Engineer: What stands out on this target is a tryptophan on a loop, with a histidine right beside it and more aromatic side chains close by. The target is an M28 family peptidase from Acidobacteriota, a family generally known for zinc-dependent enzymes. The binder is an 80-residue minibinder. Here are the two starting sequences.

Target sequence: MSRAKSLILAALLAPVLWAADFSGQSAYDFTAKTVAFGPRPPGSPASRKLSAWLVTTLKSFGYQVIEDRFTAKTPRGPVPMVNIIAKKPGKPGARALAVSGHYDTKVFPFTFAGANDAGSSTGAVLELARCLKGTPTAKDIYFIFHDGEEAYGEWSASDSLYGSRNLSARWRKDGTLARLDALINLDMIGDKDLHIVEEEYSSEVLRRLLWDVAARKGYQRHFDGGRFAVEDDHVPYLRLGVRALNLIDFSFGPNHSWWHTPQDTMDKLSPQSFQIVGSVVAETILVLDRQ

Starting binder sequence: NKLSILKGRIKRAEKIAKNIKDKGEKPDSEEFQYLKYMLSDIKHQLKLDFRFFNDKEHRKPLKKYFKEYKKLKKFIKKYE

Backbone model:
Amino acid sequence: MSRAKSLILAALLAPVLWAADFSGQSAYDFTAKTVAFGPRPPGSPASRKLSAWLVTTLKSFGYQVIEDRFTAKTPRGPVPMVNIIAKKPGKPGARALAVSGHYDTKVFPFTFAGANDAGSSTGAVLELARCLKGTPTAKDIYFIFHDGEEAYGEWSASDSLYGSRNLSARWRKDGTLARLDALINLDMIGDKDLHIVEEEYSSEVLRRLLWDVAARKGYQRHFDGGRFAVEDDHVPYLRLGVRALNLIDFSFGPNHSWWHTPQDTMDKLSPQSFQIVGSVVAETILVLDRQ
Amino acid sequence: NKLSILKGRIKRAEKIAKNIKDKGEKPDSEEFQYLKYMLSDIKHQLKLDFRFFNDKEHRKPLKKYFKEYKKLKKFIKKYE
């Protein structure tokens, strides 16, 4: 009696049961909370309040939380930084997947809210952690909030990507990097007028996989931003041999005119944009988990 | 177009530079400091675009944008 019902239900529900329940509104609300701390330069009181809130929230989802603390040497002197990592365990001895975004704001001579850059990434990764908490996976999944993505002065190899350079090097040394099958970085994904680019550093295999997921969901016209080179938190992992993909909207305002300006505010963002990117990323994680 | 972001940033920086000159803004003004930041950003994007898009189609526009960047750099030095 139970076998026939189970087979029917499994056949009808298999694709739906494995889909994550990502909420664009929840990601937007997490983004709004992040922005409400004010500008969040590394080592600032607002950054510490935000990182503490991330830790508490991730623990409330039931995750082990790792705080990767270090002091970065910057053009402004030494700055204490912390990457926040939540680990969703897979099966014993499993390989791993990661999804990431940065949670710092760049230092400017004006007030910079950083709603899209990088509040949107922070909120989206936090919602990915929430919506996946109850979903069984074979692989470990790391949810990473990188500190210190932004340069203090002129972008260079030594003044940029402080958090991702530190974590990727640490993970190479401790063996975690060798287990990492893929990393998907999110940056500036909340734009009302969403057009994700084909980013030139990114792994072509991962990009094709994710674009196929987007097309199956009917979102292909939001993954049509053209080909651009953007150095971001995925690059340190790529340089160490990890397949990594950067999801970024590089058309934030006309000719990218709102980027790194006072115009980067919550009124430029939409829950629907979070829904589009987040649902595609969540499904891509589950596809990668089965490989 | 692969160079549209670079083009847009340069055009916006040129507008800001014109406004600074026309208004006589101080070198320590918020707008002047933002222009300096934009040039740093444009310089970085030029490096990336030369690395990834230095083909026959894009080489001429890239050289043109580099010249426009240099004019903005000279403006900043002269104004300081």

Analyst: That tryptophan is the target's Trp259, and His260 follows it. Around them lie Phe108, Pro109 and Phe110 on one loop, Phe228 and Ala229 on another, and Phe250 and His256 nearby. The binder covers this surface with two helices. Helix 1 brings Ile5, Arg9 and Arg12; helix 2 brings a longer row, from Gln33 to Phe53. The structures are computed, and so is every gain, loss or absence of change discussed here; none of it is measured.

Engineer: Start with the binder's Tyr34, on helix 2. Does Y34W compromise recognition of the target?

Analyst: Yes, predicted recognition is compromised, so Tyr34 stays. In the starting design, Tyr34 packs against the target's Phe110. In the mutant, the model finds no reliable placement for Trp34, so its contacts can't be read. Trp is larger than Tyr, and the extra bulk may simply be hard to fit here.

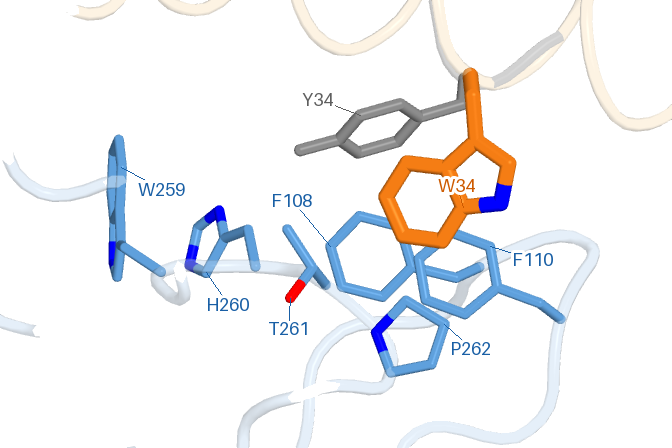
Close-up of Y34W laid onto the earlier design's pose, with the old side chain in gray, the new one in orange and target residues including Phe108, Phe110 and Trp259 in blue. In every panel, a dashed line is a polar contact in that particular model; some don't hold up in repeat predictions, and the text doesn't count them.

Engineer: Next to it is Gln33, which packs on the target's Pro109. Is binding impaired by Q33E?

Analyst: Not at all; it's predicted to be greatly enhanced, and Glu33 enters the running best. The local picture doesn't show why, because Glu33 has no lasting contact with the target in this model. The gains appear elsewhere: Arg9 now also packs on Phe250, Gln45 on Phe228 and Phe53 on Arg227. Those shifts accompany the mutation, but they don't clearly account for so large an effect.

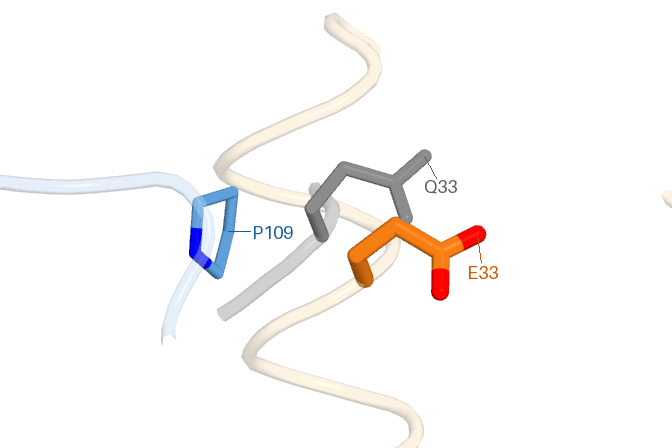
Close-up of Q33E, with the target's Pro109 drawn.

Engineer: With Glu33 in place, move to helix 1. Arg9 lies against Phe250 and Trp259. What does R9M do to the binder's affinity for the target?

Analyst: It raises the predicted affinity, a plain gain, and Met9 joins Glu33 in the running best. Met9 keeps the packing on Trp259 and gives up Phe250. Around it, Ile5 gains contacts with Asn255 and His256. Tyr37 swaps its contacts with His260 for a side-chain H-bond to the backbone of Val107, and Gln45 leaves Phe228. A likely reason for the gain is that Met is uncharged and hydrophobic, which suits an aromatic surface better than a charged Arg.

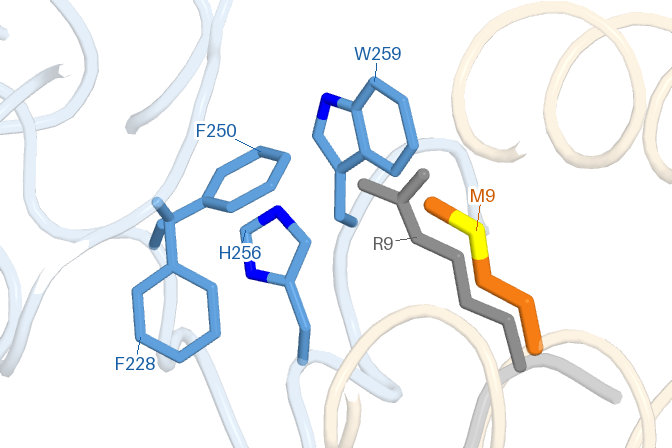
Close-up of R9M, with the target's Phe228, Phe250, His256 and Trp259 drawn.

Engineer: One helical turn further on is Arg12. Does R12Y compromise recognition of the target?

Analyst: Yes, the mutant is predicted to recognize the target less well, and Arg12 is kept. Arg12 makes a side-chain H-bond to the backbone of Asn255 and packs on Ser257. Tyr12 keeps only the Ser257 packing. Ile5 also loses Asn255 and His256, and Met9 loses Trp259, while Gln45 picks up Phe228 and Phe53 picks up Arg227. Losing the polar link to Asn255 may be part of the cost.

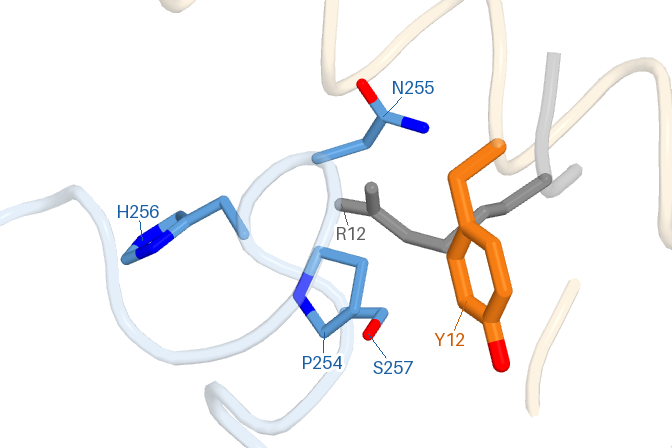
Close-up of R12Y, with the target's Pro254, Asn255, His256 and Ser257 drawn.

Engineer: Lys2 sits in the loop before helix 1. Is binding impaired by K2P?

Analyst: No, it's predicted to be preserved, though with no gain to justify carrying Pro2 forward. Lys2 has only slight contact with Arg227 and Phe228, and so does Pro2. Phe53 gains packing on Arg227 while Gln45 loses Phe250. With so little contact before or after, this position probably contributes little through its side chain.

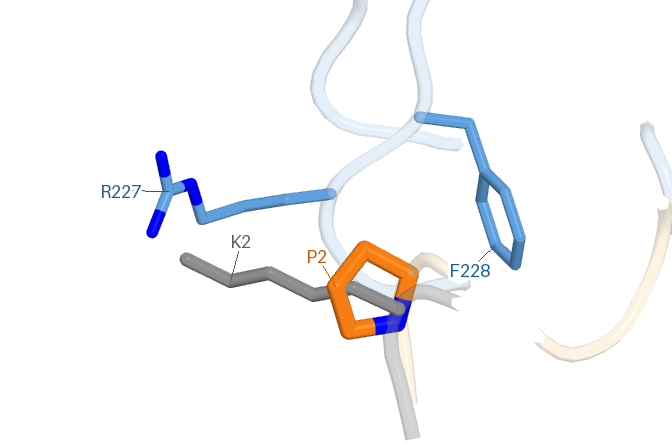
Close-up of K2P, with the target's Arg227 and Phe228 drawn.

Engineer: Tyr37 looks much busier. It packs on Lys106, Phe108 and Pro109, and it H-bonds to Arg76 and to the backbone of Val107. What does Y37I do to the binder's affinity for the target?

Analyst: The prediction is a plain rise in affinity, so Ile37 joins Glu33 and Met9 in the running best. Ile37 itself keeps only the packing on Phe108, and both H-bonds go. Meanwhile the neighboring Tyr34 gains packing on Phe108. Counting contacts would suggest the opposite result. One possible reading is that a compact hydrophobic side chain suits Phe108 without having to satisfy a polar group.

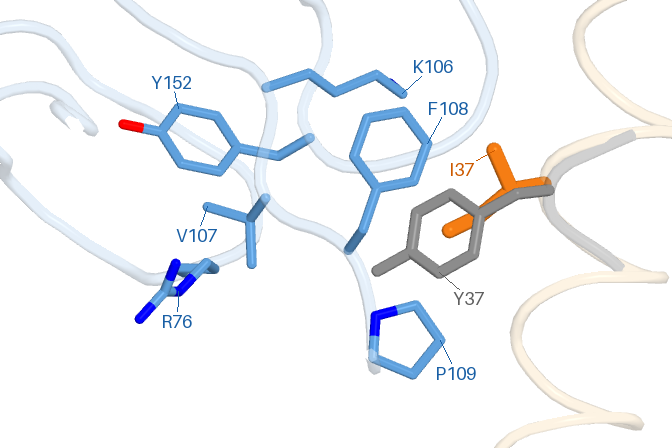
Close-up of Y37I, with target residues including Arg76, Lys106, Val107, Phe108 and Pro109 drawn.

Engineer: Lys7 is on helix 1 but has no lasting contact with the target. Does K7D compromise recognition of the target?

Analyst: Yes, severely, according to the prediction, and Lys7 remains. Asp7 doesn't touch the target steadily either, yet the whole binder is placed differently in this mutant. The mutation reverses a charge, but the contacts don't show how that leads to the new placement. A residue away from the interface can evidently still matter to the predicted complex.

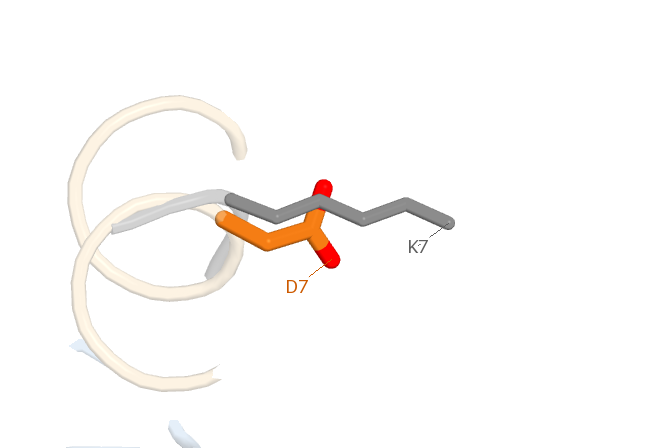
Close-up of K7D, with the old binder laid onto the new pose and no target residue near enough to be drawn.

Engineer: Back to Arg12, then, with a hydrophobic side chain in place of an aromatic one. Is binding impaired by R12M?

Analyst: Yes, it's predicted to be badly impaired, so Arg12 holds its place. The starting point is the same as before: an H-bond to the backbone of Asn255, and packing on Ser257. The model can't position Met12 with any confidence, so there are no new contacts to interpret. What is certain is that Met can't supply the positive charge or the H-bonding group of Arg, and that may be what this spot misses.

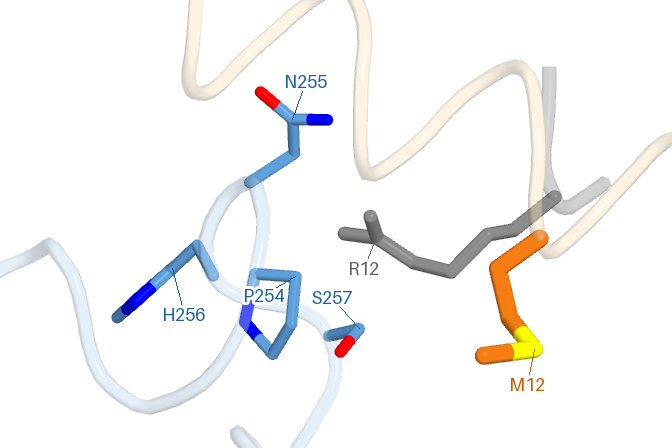
Close-up of R12M, with the target's Pro254, Asn255, His256 and Ser257 drawn.

Engineer: Near the end of helix 2, Phe53 packs on Glu200 and Phe228. What does F53Y do to the binder's affinity for the target?

Analyst: Nothing meaningful; the predicted affinity holds steady, and Phe53 stays. Tyr53 still packs on Glu200 and now H-bonds to it, and its side chain also H-bonds to the backbone of Arg227 and Phe228. In exchange, the packing on Phe228 is gone. The new polar contacts may roughly offset the lost aromatic one.

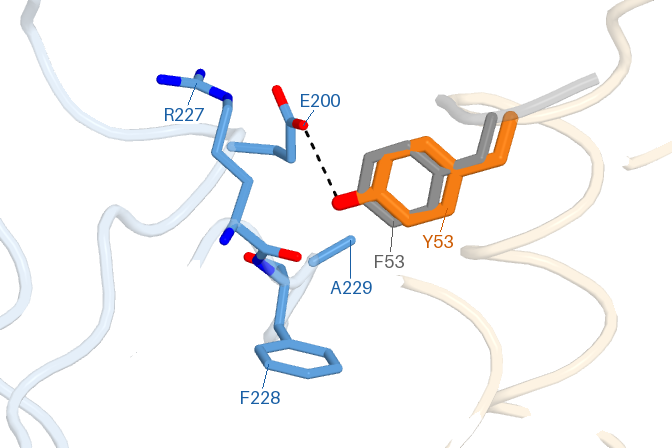
Close-up of F53Y, with the target's Glu200, Arg227, Phe228 and Ala229 drawn.

Engineer: Asn19 is on helix 1, away from the target. Does N19K compromise recognition of the target?

Analyst: No, recognition is predicted to be essentially unaffected, and the running best keeps Asn19. Neither Asn19 nor Lys19 makes a lasting contact with the target. The one recorded change is distant: Arg51 loses its H-bond to Tyr201. That loss doesn't noticeably move the prediction.

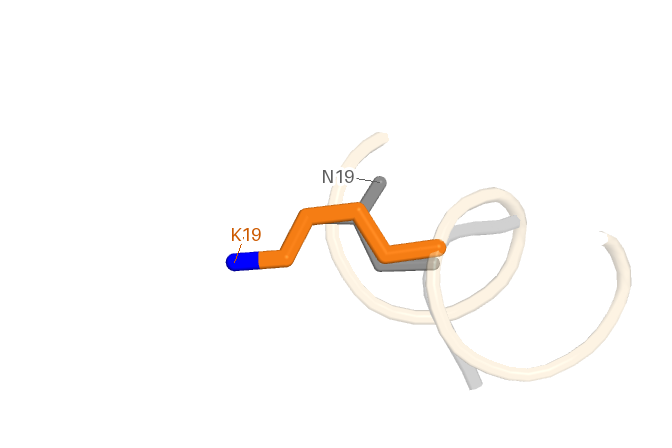
Close-up of N19K, with no target residue near enough to be drawn.

Engineer: Return to Tyr34, which in the running best packs on Phe108 and Phe110 and H-bonds through its side chain to the backbone of His260. Is binding impaired by Y34D?

Analyst: Yes, the predicted impairment is large, and Tyr34 is retained. The binder takes a different pose, in which Asp34 forms salt bridges with the target's Arg95 and Arg243 and also sits near Asp181, a like charge. Asp has no aromatic ring to pack on Phe108 and Phe110, which probably weakens its hold on the original site. The new salt bridges don't rescue the prediction.

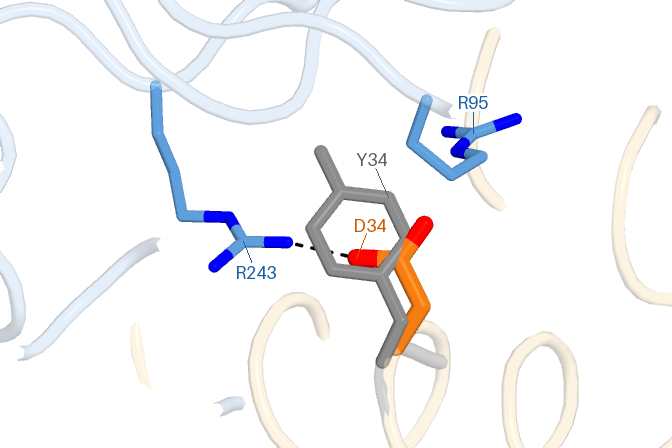
Close-up of Y34D, with the old binder laid onto the new pose and the target's Arg95 and Arg243 drawn.

Engineer: Asp41 is the binder residue that packs on Trp259 and H-bonds to His260. What does D41Q do to the binder's affinity for the target?

Analyst: It lowers the predicted affinity sharply, so Asp41 stays. The local contacts look intact: Gln41 still packs on Trp259, still H-bonds to His260 and even adds packing on His260. The losses are in its neighbors. Ser40 drops its H-bond to the backbone of Gly153, Gln45 drops the one to the backbone of Ala229, and Leu48 leaves Val230. Arg51 does gain a salt bridge with Glu200. Gln lacks the negative charge of Asp, and that charge may be what counts beside His260.

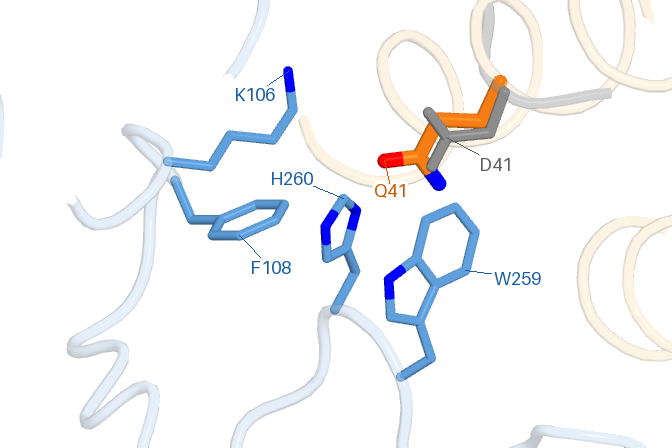
Close-up of D41Q, with the target's Lys106, Phe108, Trp259 and His260 drawn.

Engineer: Arg12 can also be given the opposite charge. Does R12E compromise recognition of the target?

Analyst: Yes, predicted recognition gets worse, and Arg12 survives again. Glu12 keeps only a faint contact with Ser257 and loses the H-bond to the backbone of Asn255. As with Tyr12, the lost H-bond may contribute, along with the loss of positive charge.

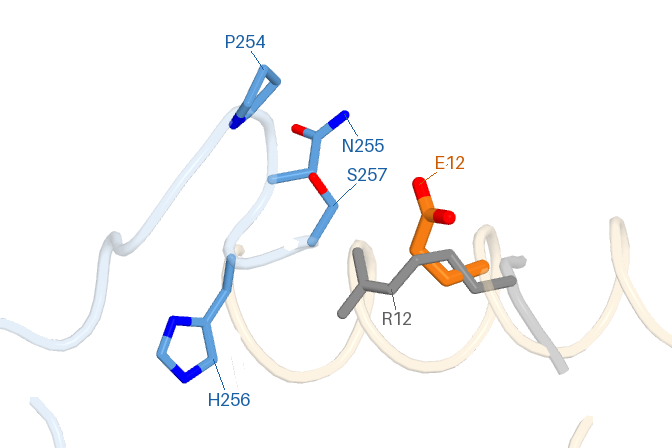
Close-up of R12E, with the target's Pro254, Asn255, His256 and Ser257 drawn.

Engineer: Arg51 H-bonds to Tyr201 but lies close to Arg239, which carries the same charge. Is binding impaired by R51E?

Analyst: No, it's predicted to be preserved, with no improvement to carry forward. Glu51 loses the H-bond and has only slight contact with Tyr201. It also removes the like charge near Arg239, so a small loss and a small relief may cancel out.

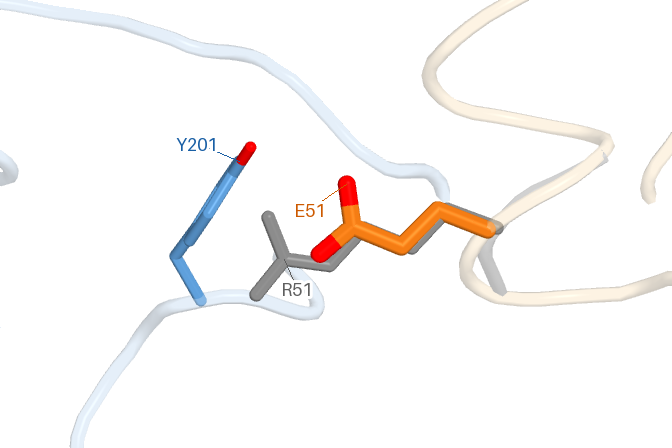
Close-up of R51E, with the target's Tyr201 drawn.

Engineer: Asn is smaller than Arg but can still H-bond. What does R12N do to the binder's affinity for the target?

Analyst: It lowers it by a large margin in the prediction, so Arg12 remains. Yet Asn12 keeps both the side-chain H-bond to the backbone of Asn255 and the packing on Ser257. Those two contacts are therefore not enough on their own. Elsewhere, Tyr34 loses Phe108, Ser40 loses its H-bond to the backbone of Gly153 and Arg51 loses the one to Tyr201, while Ile5 gains Ser251 and Arg51 gains Glu200. What Tyr, Met, Glu and Asn all lack is the positive charge of Arg, which is the simplest reading consistent with all four.

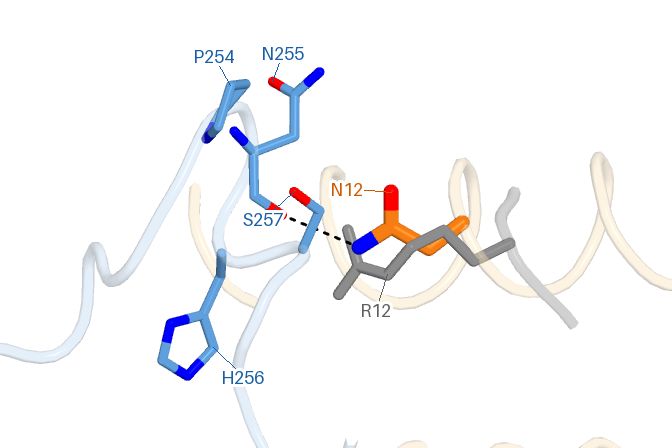
Close-up of R12N, with the target's Pro254, Asn255, His256 and Ser257 drawn.

Engineer: Gln45 H-bonds through its side chain to the backbone of Ala229. Does Q45Y compromise recognition of the target?

Analyst: No, recognition is predicted to be about the same, and Gln45 stays. Tyr45 gives up that H-bond and packs on Val230, Phe250 and Trp259 instead. Lys2 and Ser4 gain contacts, with Ser4 H-bonding to Asn255. Against that, Met9 loses Trp259, and His44 loses its H-bonds to Trp155 and Glu231. The aromatic gain probably comes at the expense of its neighbors.

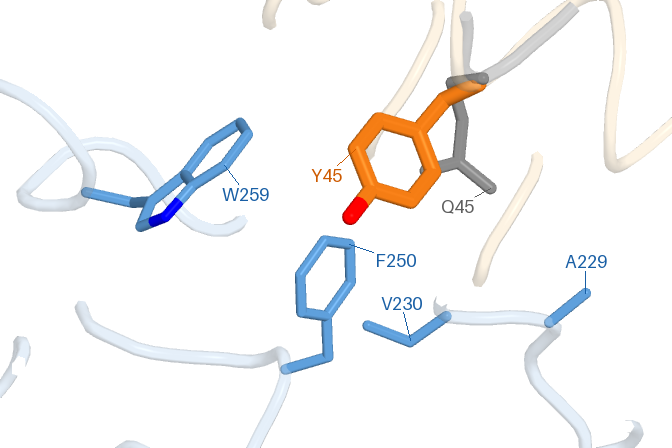
Close-up of Q45Y, with the target's Ala229, Val230, Phe250 and Trp259 drawn.

Engineer: So which design is the overall best?

Analyst: The one carrying Q33E, R9M and Y37I together. It is predicted to bind far better than the starting design, and its modelled interface is confident.

Final binder sequence: NKLSILKGMIKRAEKIAKNIKDKGEKPDSEEFEYLKIMLSDIKHQLKLDFRFFNDKEHRKPLKKYFKEYKKLKKFIKKYE

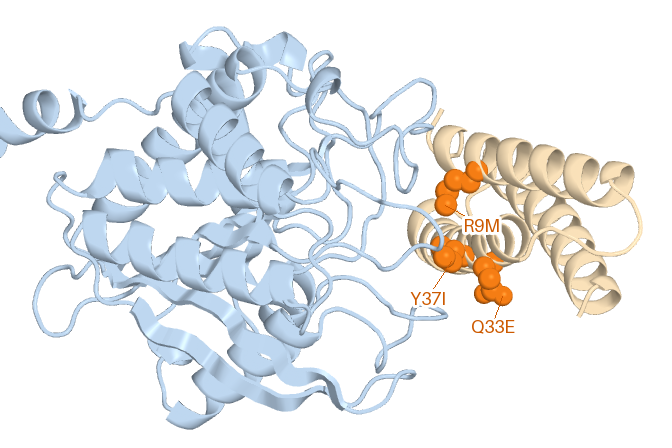
The whole final complex, with the target in pale blue, the binder in pale orange and the side chains that differ from the start as orange spheres.

Engineer: What does this target want from a binder?

Analyst: The predictions favor hydrophobic side chains over the aromatic patches. Ile5 covers Phe228, Phe250 and His256; an uncharged Met9 suits Trp259; and a compact Ile37 suits Phe108. At position 34 they favor Tyr, which packs on Phe108 and Phe110 and H-bonds to the backbone of His260; both a bulkier Trp and a charged Asp fare worse.

Engineer: And the polar positions?

Analyst: Keep Arg12 near Asn255 and Ser257, since all four replacements are predicted to do worse, even the one that preserves its contacts. Keep Asp41 beside Trp259 and His260, where Gln looks similar but scores as a large loss. Glu33 is strongly favored near Pro109, although the contacts don't explain why. Positions 2, 19, 45, 51 and 53 tolerate the single changes tried, so they are less promising places to seek gains. Avoid judging a mutation by its contacts alone: Y37I loses several and is predicted to improve, while K7D touches nothing and is predicted to do great harm.